# Mutating a minibinder against UPF0342 protein RBAM_010030

The target was UPF0342 protein RBAM_010030 from *Bacillus velezensis*.

Target sequence: MAVHFYDAAYDLEKALRNSDEYSRLRGLYDQVNADESAKRMFDNFRNVQLQLQQKQMSGEEITQEEVEQAQKTVALVQQHELISQLMEAEQRMSMLIGELNKIIMKPLEELYGSQQ

Starting binder sequence: MYMSMGERVRHYLALAAARMGDEELVRRHLDEIRDVLEDGGYSDEQIEEIMEEIEEMVEENMEKARQ

A model of the two together, with the target as the first chain:
């Protein structure tokens, strides 16, 4: 039984690696990192996201200056042809992972989900 | 949460706007998140789950701003 879980998990990993969603995400990620200007802009956006995430987790307030910087950065990356496509691919991958998690959790949801 | 980096940033911006009591800016950020999720192929059920969690946190911050 436990060996069956691992076999199934490795099959899922292999399917994910071979998926269109992963292939697209990986290809766009490689293209962004190969373009010096795009990489710099994407790295700056990632740093902004990490900074905001850290403050949210720690309970620190996000300053007005940080809000304005984040808004400008989001607008820039959304207008960037390559980065915006990478973000779309990330979104599709996030959706796929969410659906897989729902499948995995279904036995527990069925066992407990009808209770208050 | 199963959101892209861009949507997570917008979520944090909505929380900040809520702390400032700026209801119009909060609504704008939440609408932008919902629009992206709809375009990204999330089901109505998935979108509602994500938005409900986000809106709950935003409402808490709005209540603090009113005090």
């Amino acid at each position: 039984m436990a060996v069956h879980f691992y076999d199934a998990a490795y099959d899922l990993e292999k399917a994910l690696r071979n998926s269109d969603e992963y292939s697209r995400l990986r290809g766009l990620y490689d293209q962004v990192n190969a373009d010096e200007s795009a990489k710099r802009m994407f790295d700056n956006f990632r740093n902004v996201q990490l900074q905001l995430q850290q403050k949210q987790m720690s309970g620190e307030e996000i300053t007005q200056e940080e809000v304005e910087q984040a808004q400008k950065t989001v607008a820039l990356v959304q207008q960037h042809e390559l980065i915006s496509q990478l973000m779309e691919a990330e979104q599709r991958m996030s959706m796929l992972i969410g659906e897989l998690n729902k499948i995995i959790m279904k036995p527990l949801e069925e066992l407990y989900g009808s209770q208050q | 949460m199963y959101m892209s980096m861009g949507e997570r940033v917008r979520h944090y911006l909505a929380l900040a706007a809520a702390r400032m009591g700026d209801e119009e800016l909060v609504r704008r950020h939440l609408d932008e998140i919902r629009d992206v999720l709809e375009d990204g192929g999330y089901s109505d059920e998935q979108i509602e789950e994500i938005m409900e969690e986000i809106e709950e946190m935003v409402e808490e911050n709005m209540e603090k701003a009113r005090q």

Every structure and binding outcome here was predicted by computation rather than measured.

## Candidate 1

With valine in place of Met5, asparagine in place of Arg19 and leucine in place of Tyr42, the binder was predicted to bind worse than the start, which remained the running best. Neither design could be placed reliably on the target, so contacts offered no explanation.

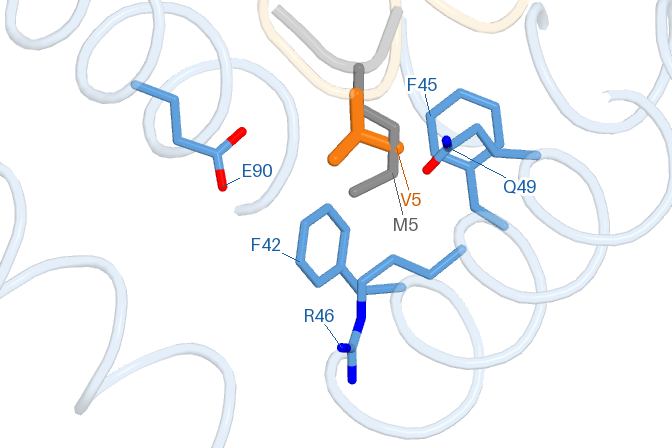
Valine (orange) in place of binder Met5 (gray), with target residues including Phe45, Arg46 and Glu90 in blue. Throughout, dashed lines are the polar contacts of just the one model drawn; the description keeps to bonds found in a majority of the models.

## Candidate 2

Taking on proline in place of Met5, isoleucine in place of Tyr12 and leucine in place of Met20 improved predicted binding, making this the running best. The binder's first helix now had a credible position: Pro5 lay against target Arg46 and Glu90, Ile12 against target Leu52, Gln53 and Gln56, and Leu20 against target Gln64. The mutations came together, so none could be credited alone.

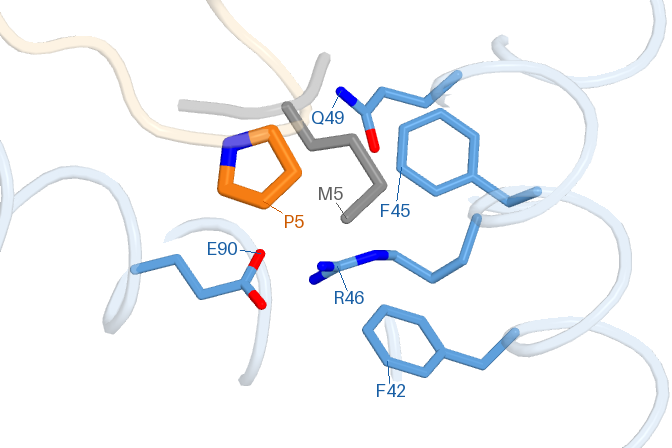
Proline in place of binder Met5, with target Phe45, Arg46 and Glu90.

## Candidate 3

Once leucine stood in place of Gly6, computed affinity was about unchanged, and the mutation was dropped. Glycine, in the first helix, had only grazed target Phe45 and Met87, whereas leucine reached target Val74. Losses elsewhere, including binder Glu7's hydrogen bond to target Ser94, may have offset that hydrophobic contact.

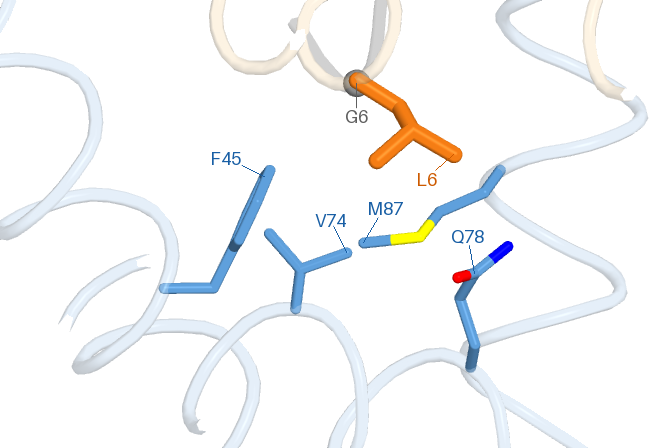
Leucine in place of binder Gly6, with target Phe45, Val74, Gln78 and Met87.

## Candidate 4

According to the prediction, the variant with threonine in place of Val9, leucine in place of His29 and alanine in place of Gly40 bound better, and it became the running best. Thr9 kept valine's contact with target Phe45 but left target Gln49. In the binder's second helix, Leu29 only brushed target Gln71, where histidine had packed, while Ala40's added methyl group accompanied firmer contact with target Gln91 and Arg92. Binder Tyr2 also gained a hydrogen bond to target Asn101. Which mutation mattered was unresolved.

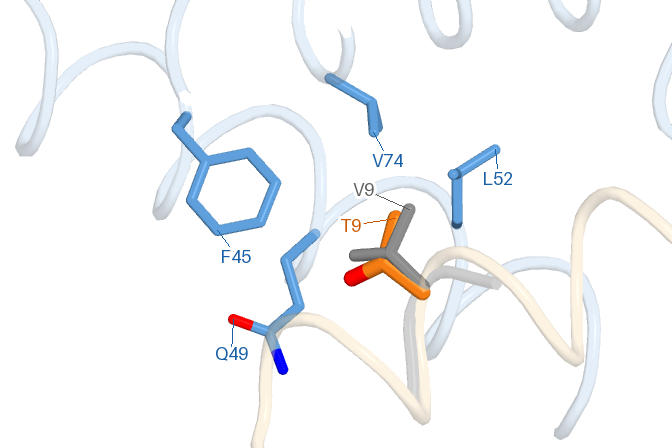
Threonine in place of binder Val9, with target Phe45, Gln49, Leu52 and Val74.

## Candidate 5

Giving the binder tyrosine in place of Ser4, tyrosine in place of Leu20 and valine in place of Leu37 made little difference to modeled binding, and none was kept. Ser4, in the opening loop, had hydrogen-bonded to target Gln91 and Ser94; the bulkier tyrosine bonded to target Gln49 and Gln53 in an altered pose. Tyr20 added target Val67, while Val37 lost target Gln91. These exchanges apparently balanced out.

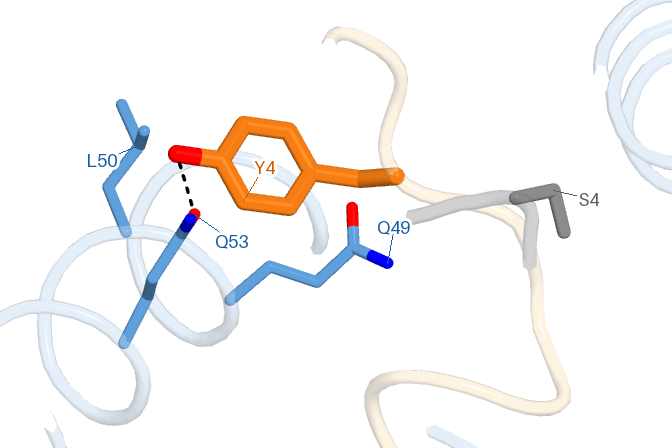
Tyrosine in place of binder Ser4, with the old binder laid onto the new pose beside target Gln49, Leu50 and Gln53.

## Candidate 6

With leucine in place of Gly6, this time on candidate 4, predicted affinity was higher, and the mutation was carried forward. Leucine now nestled against target Phe45, Val74 and Met87, a hydrophobic patch that glycine had no side chain to fill. In candidate 3 it had engaged only target Val74, which suggested that the intervening mutations let it sit better.

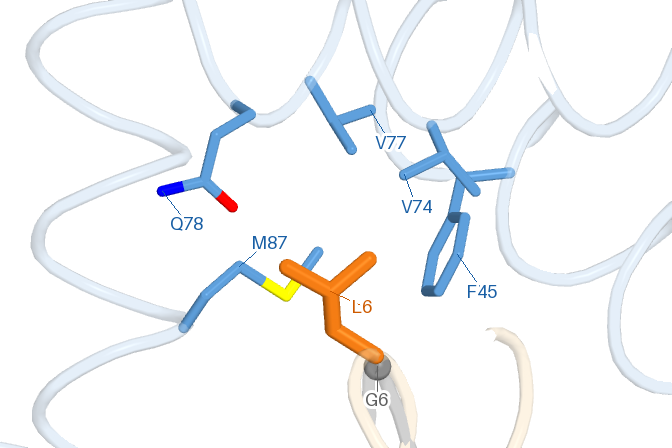
Leucine in place of binder Gly6, with target Phe45, Val74, Val77 and Met87.

## Candidate 7

The variant with isoleucine in place of Pro5 was predicted to bind better and became the running best. Proline had rested only on target Glu90. Isoleucine also reached target Phe45, Arg46, Gln49 and Met87, and its backbone hydrogen-bonded to that glutamate. The gain plausibly came from broader hydrophobic coverage and from restoring the backbone NH that proline lacks.

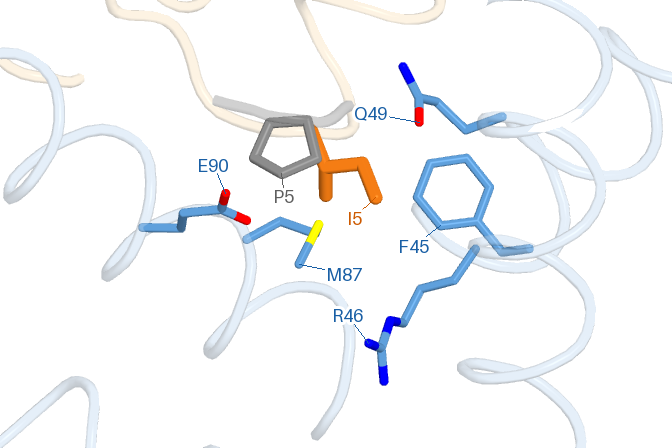
Isoleucine in place of binder Pro5, with target Phe45, Arg46, Gln49, Met87 and Glu90.

## Candidate 8

Taking on isoleucine in place of Thr9 brought a large loss of predicted binding, so threonine stayed. Isoleucine held target Phe45 and added target Gln49, but binder Ile5 lost target Met87, binder Ile12 lost target Gln53, and binder Val36 lost target Gln91. The larger side chain may have nudged the binder out of position, although the contacts did not fully explain so steep a drop.

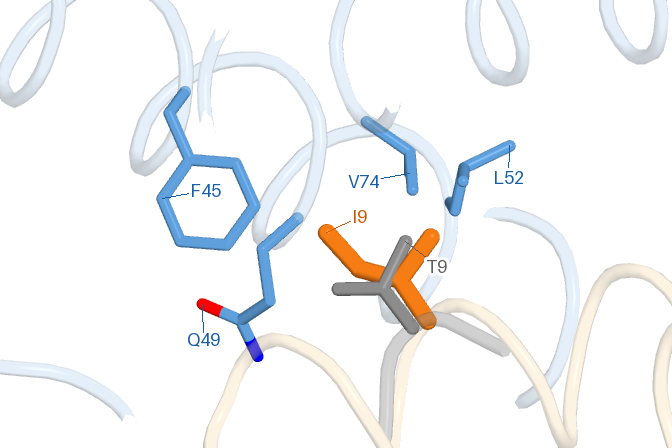
Isoleucine in place of binder Thr9, with target Phe45, Gln49, Leu52 and Val74.

## Candidate 9

Once glutamine was in place of Leu15, expected affinity was essentially unchanged, and the running best stood. Leucine, in the first helix, had scarcely met target Gln56, whereas glutamine's amide hydrogen-bonded to it. Such a bond may earn little because it replaces bonds to water.

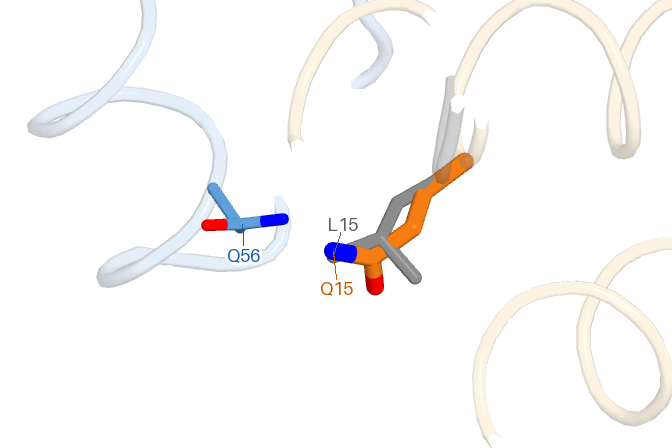
Glutamine in place of binder Leu15, with target Gln56.

## Candidate 10

With histidine in place of Tyr2, methionine in place of Ile5 and tyrosine in place of Ile12, the binder was predicted to bind slightly worse, and all were discarded. His2 lost target Asn101. Met5 reached target Phe42 but stopped packing against target Gln49 and Glu90, though its backbone hydrogen bond survived. Tyr12 added target Gln56. No single mutation could be blamed.

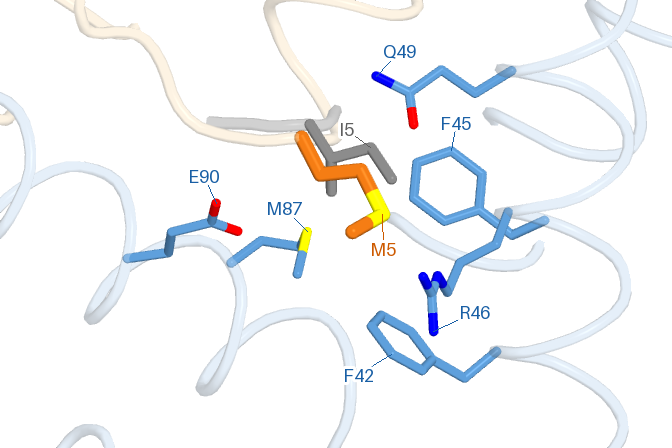
Methionine in place of binder Ile5, with target Phe42, Phe45, Arg46, Met87 and Glu90.

## Candidate 11

Introducing histidine in place of Tyr2, methionine in place of Ile5 and leucine in place of Arg10 left computed binding about the same, so the running best held. Leu10 gave up arginine's hydrogen bond to target Gln78 and only skimmed target Val74. His2 lost target Ser94 and Gly98, while Met5 again found target Phe42. New packing, such as binder Leu6 against target Gln78, may have compensated for the losses.

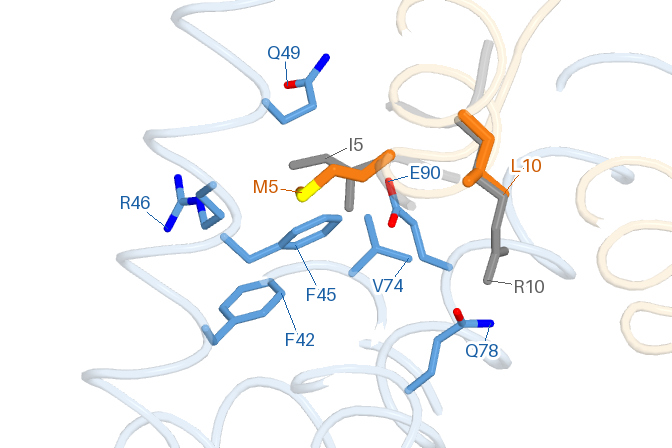
Methionine in place of binder Ile5 and leucine in place of binder Arg10, with target Phe42, Phe45, Val74 and Gln78.

## Candidate 12

With only histidine in place of Tyr2, predicted affinity hardly moved, and tyrosine was retained. The smaller ring stayed against target Ser94 and Ile97 but lost target Gly98 and Asn101, suggesting that those latter contacts contributed little.

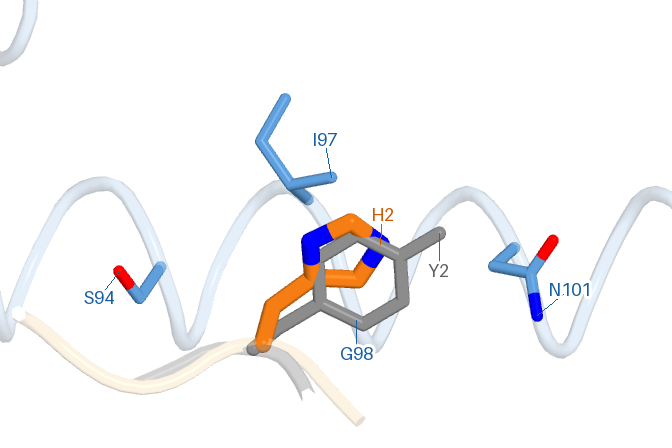
Histidine in place of binder Tyr2, with target Ser94, Ile97, Gly98 and Asn101.

## Candidate 13

According to the prediction, the variant with asparagine in place of Glu7, methionine in place of Gly41 and leucine in place of Tyr42 bound worse, and it was set aside. Binder positions 7 and 41 made only marginal contact before and after. Tyr42, in the loop after the second helix, had hydrogen-bonded to target Gln91 and the backbone of target Met95; leucine, lacking a hydroxyl, merely leaned on that methionine. This was a plausible cause, though leucine at 42, also present in candidate 1, was never tested alone.

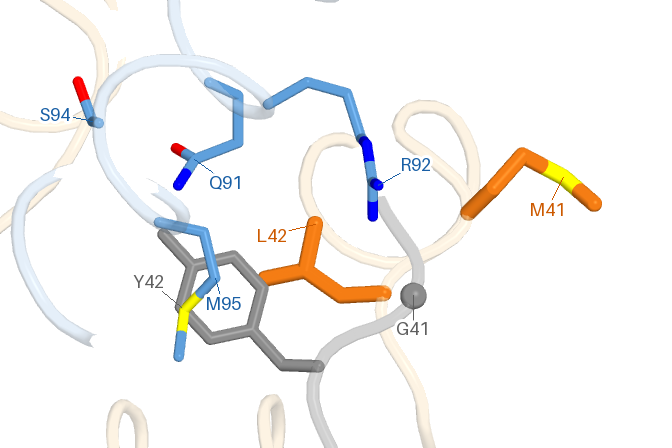
Leucine in place of binder Tyr42 and methionine in place of binder Gly41, with target Gln91, Arg92, Ser94 and Met95.

## Candidate 14

Taking on just tyrosine in place of Ile12 produced no real change in modeled binding, and isoleucine stayed. The ring kept target Leu52 and Gln53 and added target Gln56, while binder Leu6 lost target Val74. Since His2 and Tyr12 were each neutral alone, candidate 10's slight loss may have reflected Met5 or the combination.

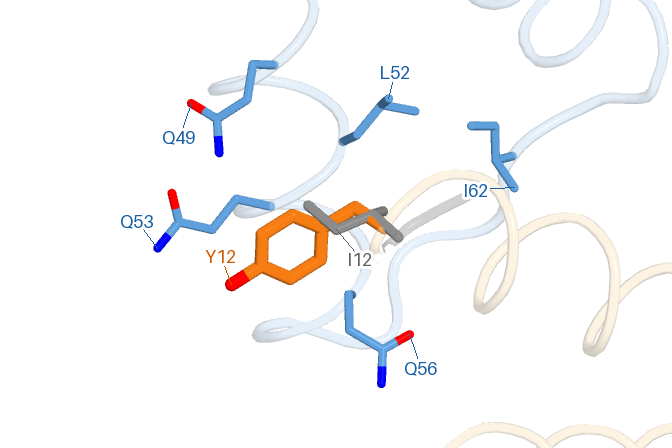
Tyrosine in place of binder Ile12, with target Leu52, Gln53 and Gln56.

## What the predictions favored

Candidate 7 was the overall best, with a confidently modeled interface and far better predicted binding than the start.

Final binder sequence: MYMSILERTRHILALAAARLGDEELVRRLLDEIRDVLEDAGYSDEQIEEIMEEIEEMVEENMEKARQ

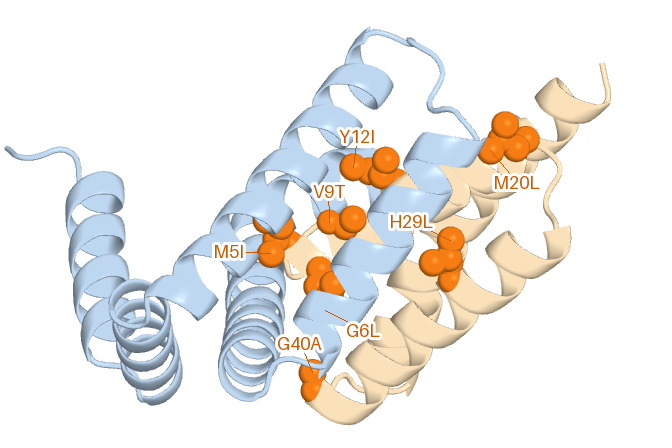
The final complex, with the target pale blue, the binder pale orange and side chains that differ from the start as orange spheres.

The predictions favored a first helix with branched hydrophobic side chains at binder positions 5 and 6, covering target Phe45, Val74 and Met87, and a backbone at position 5 free to bond to target Glu90. Ile5 and Leu6 each helped as single mutations, though leucine's benefit depended on the surrounding sequence. Binder position 9 suited small, polar threonine, while position 12 accepted isoleucine or tyrosine and position 2 tyrosine or histidine. Binder Ser4 and Tyr42 supplied hydrogen bonds to target Gln91, although neither contribution was isolated.

The predictions argued most strongly against isoleucine at binder position 9 and, more tentatively, against removing Tyr42. They did not reward extra contact with target Gln56.